# Fitting a helical minibinder to a Bacillaceae sporulation protein

This site poses a problem of mixed chemistry. Greasy leucines on a target helix lie beside strands and loops carrying both positive and negative charges, so a binder must cover hydrocarbon while finding partners for the polar groups it buries. The target is a sporulation protein from Bacillaceae, and the binder has 68 residues and two helices.

Target sequence: MSAYIKSNNILLKIGLEDYSLLTLLTNLLKTGSPSVDLSLSKQSAAYGELVKGHFFIQGGRKSCKIKRLECTLVKEYENGHTETVEEVTTILMSRVINSEEKVELPFSYLITDKLEPTAADFTYRLHTNLVFAENMSRKDHDELVIVDNKE

Starting binder sequence: SITMRQLIRRMLRKNIMGVSDALEALQQELALEQADDEPNQDIIAEIKTNIEIAKTLISILKYQLSQV

Computed backbone of the complex, before any changes:
Amino acid sequence: MSAYIKSNNILLKIGLEDYSLLTLLTNLLKTGSPSVDLSLSKQSAAYGELVKGHFFIQGGRKSCKIKRLECTLVKEYENGHTETVEEVTTILMSRVINSEEKVELPFSYLITDKLEPTAADFTYRLHTNLVFAENMSRKDHDELVIVDNKE
Amino acid sequence: SITMRQLIRRMLRKNIMGVSDALEALQQELALEQADDEPNQDIIAEIKTNIEIAKTLISILKYQLSQV
């Protein structure tokens, strides 16, 4: 896999190097606005398990007022179609985040058997959207694998 | 089970999503800097360059996805 991709395109080579694409994205996202990252304790869960983690919000160069944090479970199919499965959490805020400020918010999500287990034709993703003043937002995406633990 | 083709496609879609998020953030930052009372032209030029890089990366990644 990696050899064929690397030989065919310089940007795939950049994406296949350990930090090249991530470093480029990090440099592109060093902005005046705050950023958000959802960190999960695990990326797979069975029915009945509680997926835990934290949202990390980090201030940019300027103070910014946060309105809310949204997290949604989405299915992404092989053809690129997406389907909203459910809203996982919404945290309403009226809070100013200063330039050197870091905020952690707890995350938890109970996996119920009403959800299909992950299959070959789609991927579950947690879509995080941090909304701040003037209809500005910052996004984060995290893969989640749901397994059927029924024998 | 998941195939090698499916793994490559998922990786490409993940990268497209990441660069698309970066592009949106850059476009928002450009609008903010341009609306400032004293816009910094060096910062504006840097943001515009990064926007073009992100657009080019997205185009290339989408083309690669279409070939897999």
């Amino acid at each position: 896999m990696s050899a064929y991709i690397k030989s065919n395109n310089i940007l795939l080579k950049i994406g296949l190097e350990d930090y090249s694409l991530l470093t480029l994205l990090t440099n592109l996202l060093k902005t005046g606005s705050p950023s958000v990252d959802l960190s999960l304790s695990k990326q797979s869960a069975a029915y009945g398990e509680l997926v835990k983690g934290h949202f990390f919000i980090q201030g940019g160069r300027k103070s910014c007022k946060i309105k809310r944090l949204e997290c949604t479970l989405v299915k992404e199919y092989e053809n690129g179609h997406t389907e909203t499965v459910e809203e996982v959490t919404t945290i309403l805020m009226s809070r100013v985040i200063n330039s050197e400020e870091k905020v952690e918010l707890p995350f938890s999500y109970l996996i119920t058997d009403k959800l299909e287990p992950t299959a070959a034709d789609f991927t579950y993703r947690l879509h995080t959207n941090l909304v701040f003043a003037e209809n500005m937002s910052r996004k984060d995406h995290d893969e989640l694998v749901i397994v059927d633990n029924k024998e | 089970s998941i195939t090698m083709r499916q793994l490559i496609r998922r990786m490409l879609r993940k990268n497209i999503m990441g660069v698309s998020d970066a592009l949106e953030a850059l476009q928002q930052e450009l609008a903010l800097e341009q609306a400032d009372d004293e816009p910094n032209q060096d910062i504006i030029a840097e943001i515009k360059t990064n926007i073009e890089i992100a657009k080019t990366l997205i185009s290339i990644l989408k083309y690669q996805l279409s070939q897999v």

Every structure and outcome here comes from computed predictions of the interface, with no affinity measured. Each step makes two substitutions in the running best, initially the starting binder, and is compared with it. Substituted positions up to 35 lie in the binder's first helix, and those from 43 onward in its second.

## What do proline in place of Met4 and glutamate in place of Ile8 do?

The pair is predicted to be harmless, with no gain, so the starting binder stays. Neither position touches the target steadily before or after, which probably explains why even helix-straining proline is tolerated.

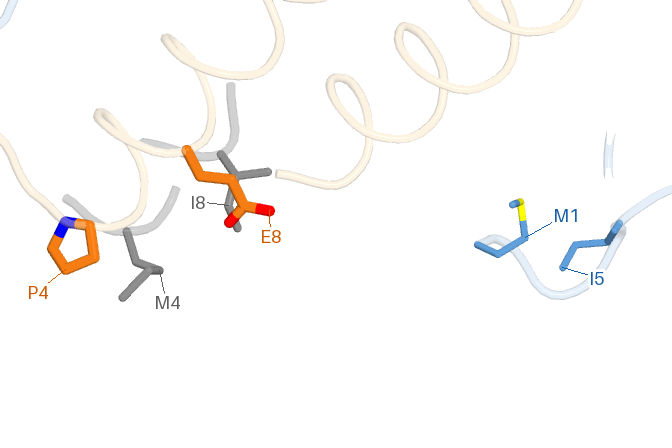
Binder Pro4 and Glu8 are shown with target Met1 and Ile5, with old side chains gray, new ones orange and target residues blue. Only one of the repeated predictions is pictured each time, with dashes for its possible hydrogen bonds; the text goes by what most predictions agree on, which may be fewer bonds.

## How do glutamate in place of Lys14 and glutamate in place of Asp21 fare?

Together they are predicted to be harmful. Where Lys14 only grazes the target's Arg125, Glu14 forms a salt bridge with it. Glu21 keeps aspartate's hydrogen bond to target His141 and also rests against target Lys139. These contacts look favorable and do not explain the loss, although the binder also shifts position.

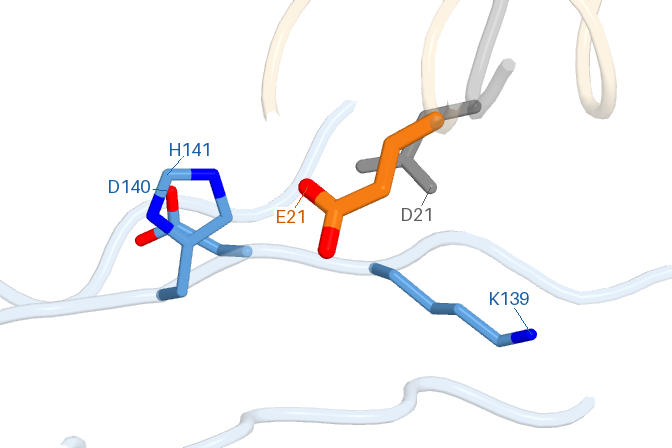
Glutamate in place of binder Asp21 is shown with target Lys139, Asp140 and His141.

## What about glutamate in place of Ile8 with glutamate in place of Asp21?

This combination is predicted to be harmful. Position 8 still has no steady partner, while Glu21 lies against the target's Lys139 and loses the hydrogen bond to its His141. Binder Arg13 also loses its salt bridge to target Glu76. Since Glu8 is tolerated in the first step, the longer acid at 21 is the likelier cause.

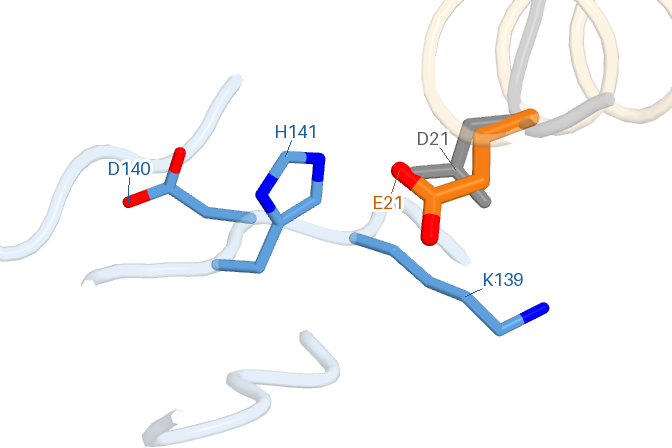
Glutamate in place of binder Asp21 appears beside target Lys139, Asp140 and His141.

## What follows from aspartate in place of Asn15 and isoleucine in place of Asp21?

A harmful effect is predicted. Asn15 rests on the target's Leu21, whereas Asp15 only brushes its Tyr19. Ile21 sits against target Lys139 and His141 but has no side-chain group for hydrogen bonding. The binder shifts, and its Arg13 loses the salt bridge to target Glu76. Either substitution could be responsible.

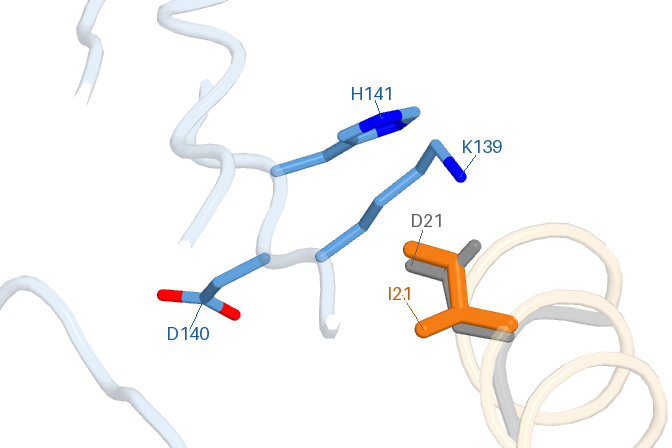
Isoleucine in place of binder Asp21 is shown with target Lys139, Asp140 and His141.

## What do arginine in place of Lys14 and isoleucine in place of Gln28 do?

They are predicted to be very harmful, leaving no reliable placement of the binder. Lys14 contributes little contact, but Gln28 lies on the target's Met136 and hydrogen-bonds to the backbone of its Ser137. Isoleucine cannot make that bond, a plausible cause that this pair does not isolate.

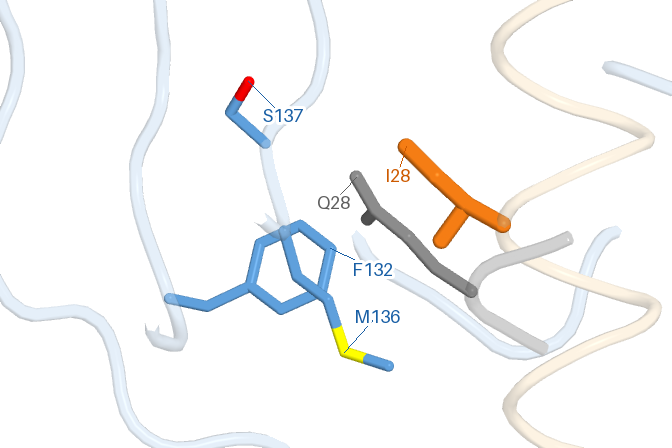
Isoleucine in place of binder Gln28 appears with target Phe132, Met136 and Ser137.

## How do valine in place of Leu12 and glutamine in place of Asn15 fare?

These substitutions are predicted to be harmless, and the running best stays. Position 12 has no steady partner either way. Gln15 trades asparagine's contact with target Leu21 for a light touch on target Tyr19 and Leu22. The binder moves, and its Leu26 and Leu57 lose their contacts with target leucines at no apparent cost.

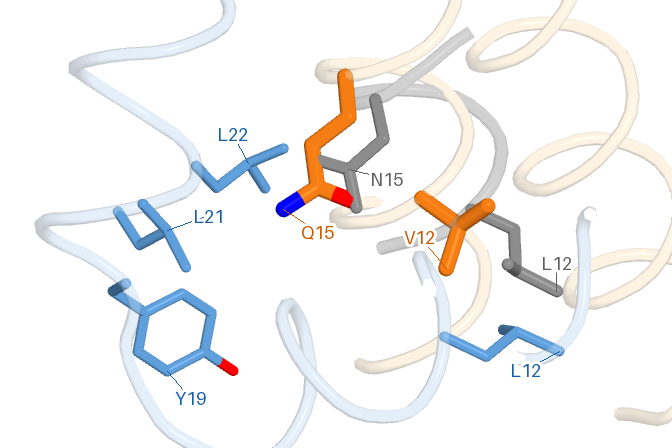
Binder Val12 and Gln15 are shown with target Leu12, Tyr19, Leu21 and Leu22.

## What about lysine in place of Arg13 and asparagine in place of Met17?

The change is predicted to be severely harmful, and the binding arrangement becomes uncertain. Arg13 forms salt bridges with the target's Glu76 and Glu78 and hydrogen-bonds to the latter's backbone. Met17 lies across target Arg125 and His141. Lysine keeps the charge but lacks arginine's broad hydrogen-bonding head, and asparagine is shorter and more polar than methionine. Either loss could matter.

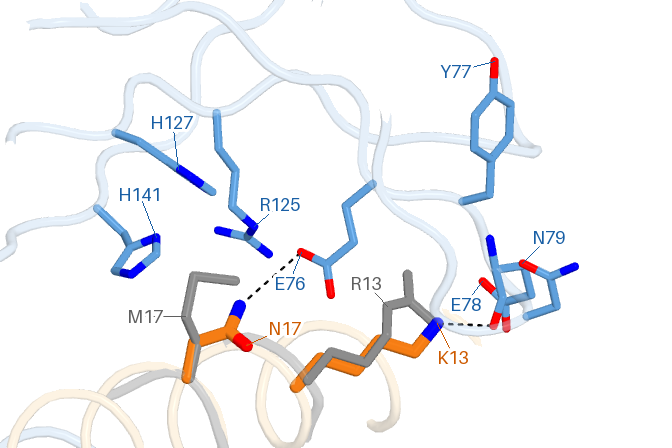
Binder Lys13 and Asn17 appear with target Glu76, Glu78, Arg125 and His141.

## What follows from glutamate in place of Asp21 and tyrosine in place of Gln28?

This pair is predicted to be very harmful, with no dependable model of the complex. It alters the binder's hydrogen-bonding partners for both target His141 and the backbone of target Ser137. Glu21 accompanies milder losses earlier, suggesting that a bulky ring is a poor substitute for Gln28's slender amide.

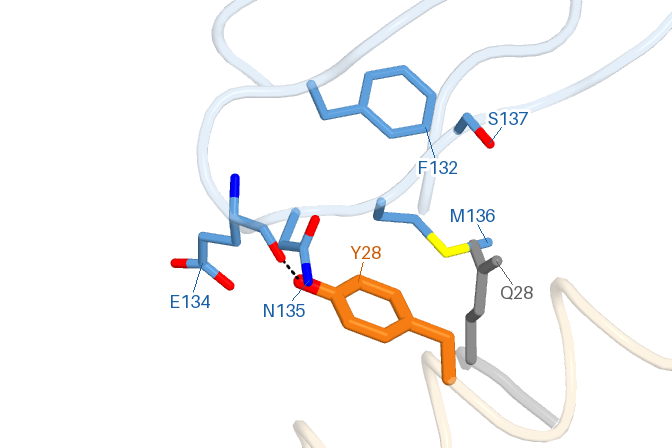
Tyrosine in place of binder Gln28 is shown with target Glu134, Met136 and Ser137.

## What do glutamate in place of Arg10 and threonine in place of Leu26 do?

The prediction is strongly harmful, and the binder finds no convincing position. Arg10 pairs with the target's Glu78 and hydrogen-bonds to its Thr123 and Ala120 backbone. Glutamate would probably be repelled there. Threonine also shrinks the side chain that covers target Leu28, so the blame may be shared.

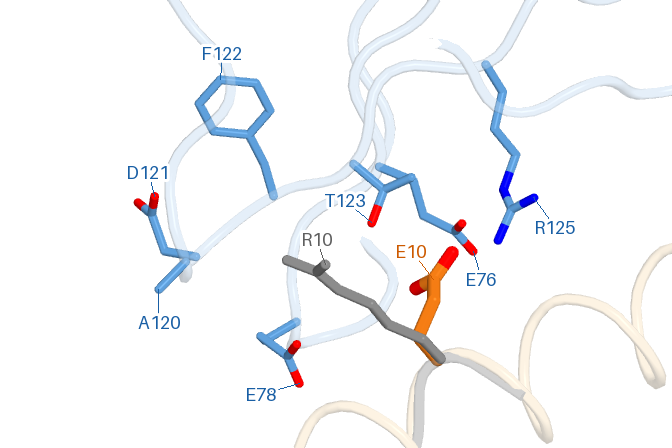
Glutamate in place of binder Arg10, laid onto the earlier design's pose, appears with target Glu78, Ala120 and Thr123.

## How do lysine in place of Ala35 and tyrosine in place of Ile43 fare?

They are predicted to be very helpful, and this design becomes the running best. Neither original residue touches the target steadily, nor does Lys35. Tyr43, however, reaches the target's Arg61, and aromatic rings pair well with arginine's flat, charged end. Binder Glu33 gains a salt bridge to the same arginine, while binder Glu29 loses some contact with target Thr31 and Ser33. The new contacts point toward tyrosine, though it is not tested alone.

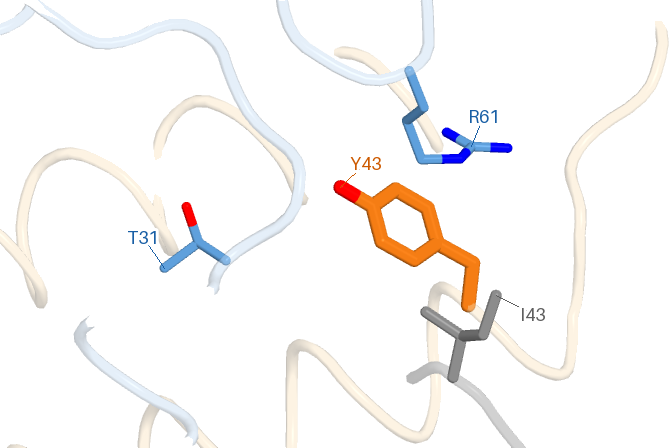
Tyrosine in place of binder Ile43 is shown with target Thr31 and Arg61.

## What about leucine in place of Glu33 and phenylalanine in place of Tyr43?

Together these are predicted to be highly harmful. In the running best, Glu33 forms salt bridges with the target's Arg61 and Lys62, whereas Leu33 has no steady partner. Phe43 still lies against that arginine. The missing acid is therefore the likelier cause, although tyrosine's hydroxyl may also matter.

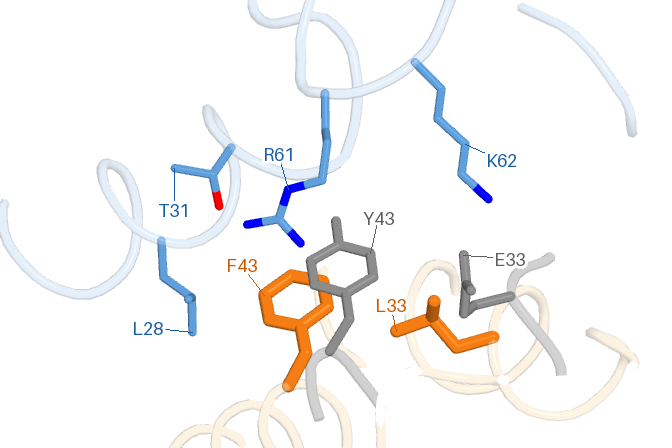
Binder Leu33 and Phe43 appear with target Leu28, Thr31, Arg61 and Lys62.

## What follows from tryptophan in place of Tyr43 and leucine in place of Ala54?

The result is predicted to be harmful. Trp43 rests on target Thr31 instead of Arg61, and binder Glu33 loses its salt bridge to that arginine. Ala54 sits against target Leu28, but Leu54 merely skims target Leu25. The larger side chains appear to fit less well.

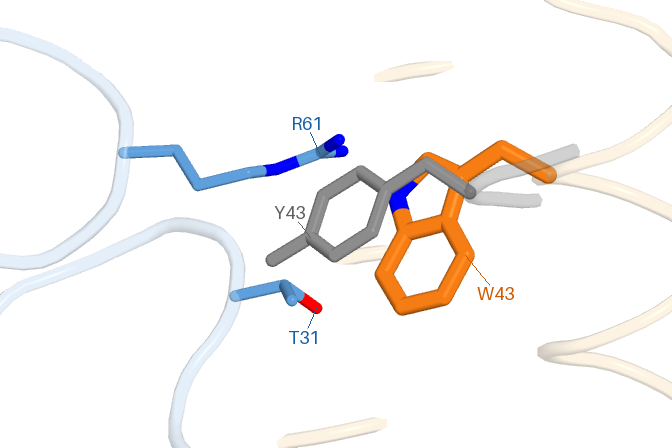
Tryptophan in place of binder Tyr43 is shown with target Thr31 and Arg61.

## What do tyrosine in place of Gln6 and glutamine in place of Arg10 do?

This pair is predicted to be very harmful. Gln6 lies against the target's Glu78, while Tyr6 only brushes its Ala120 and Thr123. Gln10 loses arginine's salt bridge to target Glu78 and its hydrogen bond to the backbone of target Ala120. Binder Arg13 also lets go of target Glu76. Both replacements for Arg10 accompany large losses, suggesting a need for a long, positive side chain.

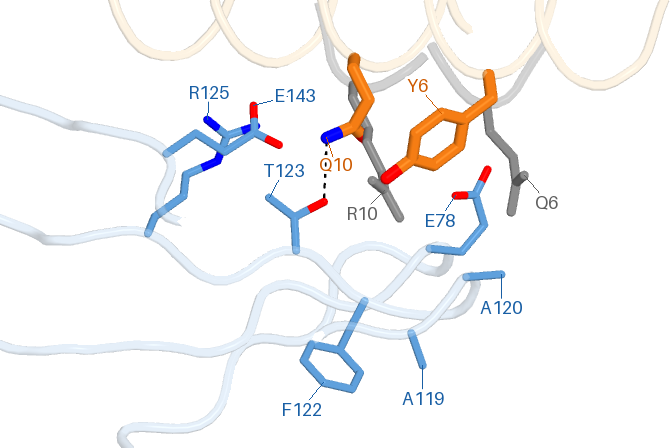
Binder Tyr6 and Gln10 appear with target Glu78, Ala120, Thr123 and Arg125.

## How do leucine in place of Glu24 and lysine in place of Leu32 fare?

A severely harmful effect is predicted, with no trustworthy placement remaining. Glu24 forms a salt bridge with the target's Lys139, and Leu32 rests on its Glu134 and Met136. The substitutions remove a charge partner and bring a charge to a largely greasy contact, and their costs cannot be separated.

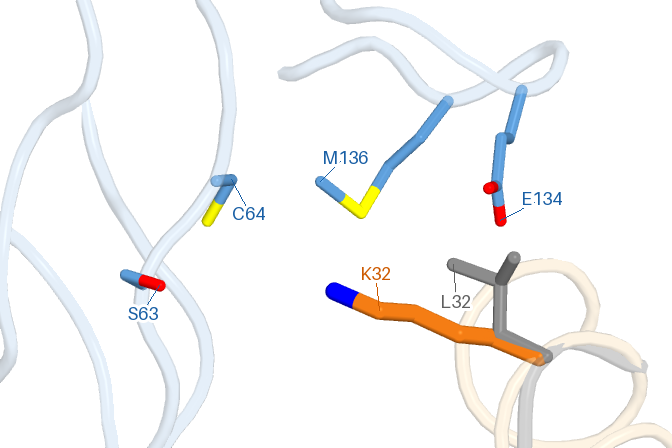
Lysine in place of binder Leu32, laid onto the earlier design's pose, is shown with target Glu134 and Met136.

## What about histidine in place of Asn15 and lysine in place of Asn50?

They are predicted to be helpful, and both join the running best. Asn15 has no steady partner by this stage, whereas histidine's ring settles against the target's Tyr19 and Leu22. Asn50 rests on target Leu28; the longer Lys50 hydrogen-bonds to that residue's backbone and lies along target Leu29. The binder shifts, bringing its Ala22 onto target Lys30 and its Ile53 onto target Leu29. Fuller coverage of the target helix probably explains the gain, with the credit undivided.

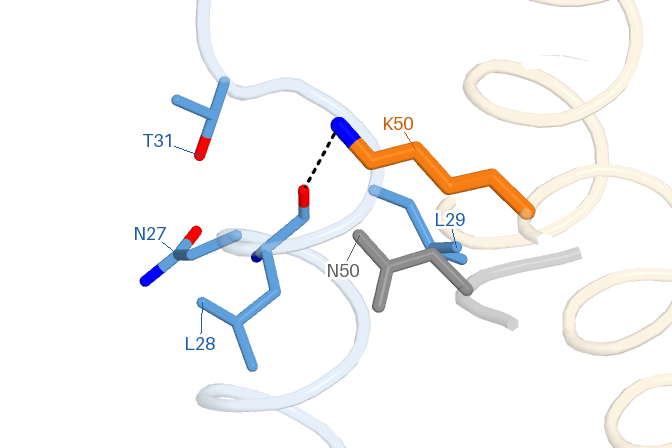
Lysine in place of binder Asn50 appears with target Asn27, Leu28, Leu29 and Thr31.

## What follows from glutamate in place of Lys55 and glutamate in place of Gln64?

Both together are predicted to be harmless, leaving the running best unchanged. Neither original residue has a steady target partner. Glu55 gains none, and Glu64 only grazes target Leu11 and Leu12, so the added charges probably stay largely in water.

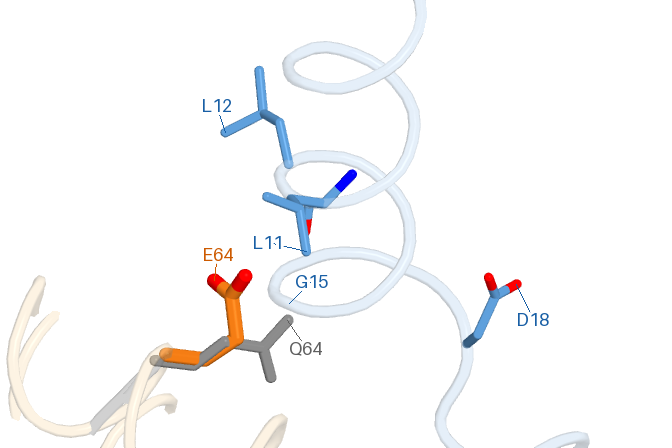
Glutamate in place of binder Gln64 is shown with target Leu11, Leu12, Gly15 and Asp18.

## What do aspartate in place of Gly18 and glutamate in place of Gln64 do?

The predicted effect is harmless but brings no gain, so neither is kept. Like glycine, Asp18 lightly touches the target's Thr26 and Lys30, and it also brushes target His141 without forming a steady bond. Position 64 has no lasting contact, and binder Ala22 slips off target Leu29 without evident penalty.

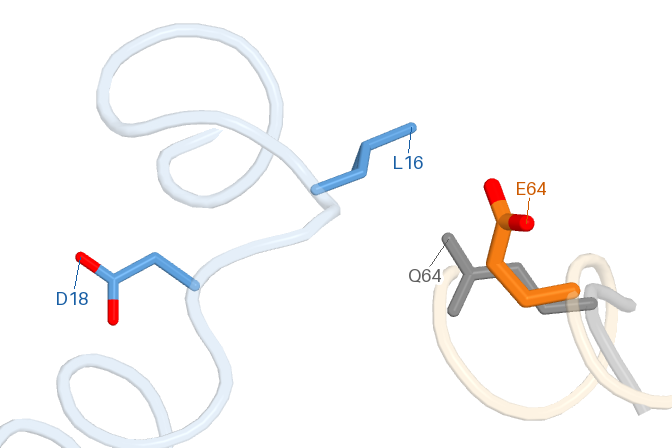
Glutamate in place of binder Gln64 appears with target Leu16 and Asp18.

## How do glutamate in place of Ile8 and threonine in place of Ser20 fare?

This pairing is predicted to be harmless, and the running best stands. Ile8 now rests on the target's Leu11, while Glu8 just skims its Leu16, suggesting that this greasy contact is dispensable. Position 20 has no steady partner with either side chain.

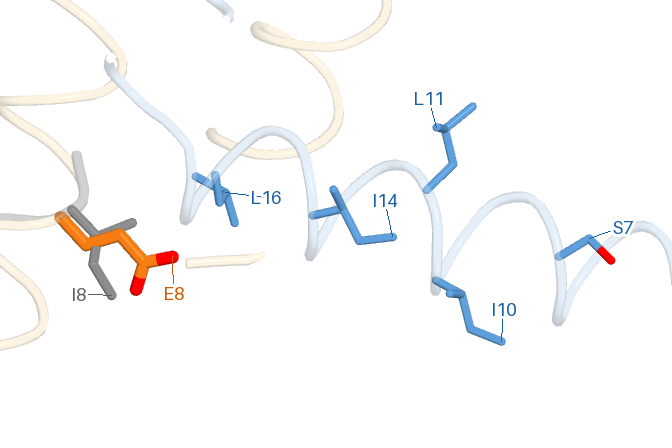
Glutamate in place of binder Ile8 is shown with target Leu11, Ile14 and Leu16.

## What about leucine in place of Ala25 and alanine in place of Leu57?

The two are predicted to be very harmful. Leu25 keeps alanine's contact with target Arg138 and adds target Ser33. Ala57 gives up leucine's hold on target Leu22 and Leu25, only brushing target Leu24. The binder shifts, and its Gln28 loses the hydrogen bond to the backbone of target Ser137. Crowding at binder position 25, lost coverage at 57, or both could be responsible.

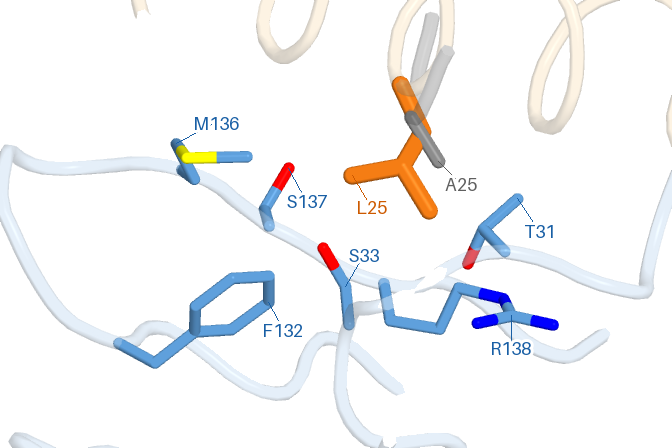
Leucine in place of binder Ala25 appears with target Ser33, Met136, Ser137 and Arg138.

## The resulting design

The overall best carries histidine in place of Asn15, lysine in place of Ala35, tyrosine in place of Ile43 and lysine in place of Asn50. Its predicted interface is confident and far better than the starting one.

Final binder sequence: SITMRQLIRRMLRKHIMGVSDALEALQQELALEQKDDEPNQDYIAEIKTKIEIAKTLISILKYQLSQV

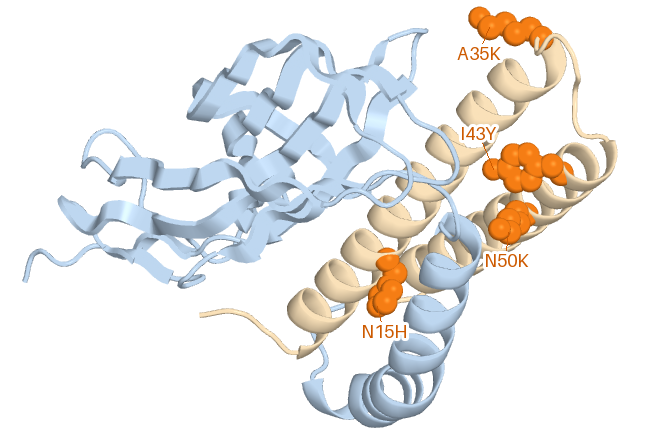
The whole final complex shows the target in pale blue and the binder in pale orange, with side chains that differ from the start as orange spheres.

## What this target wants from a binder

Because substitutions come in pairs, preferences at single positions remain inferences. The predictions favor arginines at binder positions 10 and 13, facing the target's Glu76, Glu78 and nearby backbone. They favor acids opposite its basic groups: binder Asp21 by target His141, Glu24 by Lys139, and Glu33 by Arg61 and Lys62. Binder Gln28 supplies an amide for the target's Ser137 backbone, and binder Tyr43 a ring for its Arg61.

Along the target helix, the predictions favor binder His15 and Lys50 together, with a greasy Leu57. Binder Met17 and Leu32 cover target His141 and Met136 respectively, while binder positions 4, 8, 12, 20, 55 and 64 tolerate the substitutions tried.

The predictions argue against stripping away the charge partners, lengthening the acid at binder position 21, replacing the amide at 28 with a hydrophobic group, or putting larger side chains in place of binder Ala25, Tyr43 and Ala54.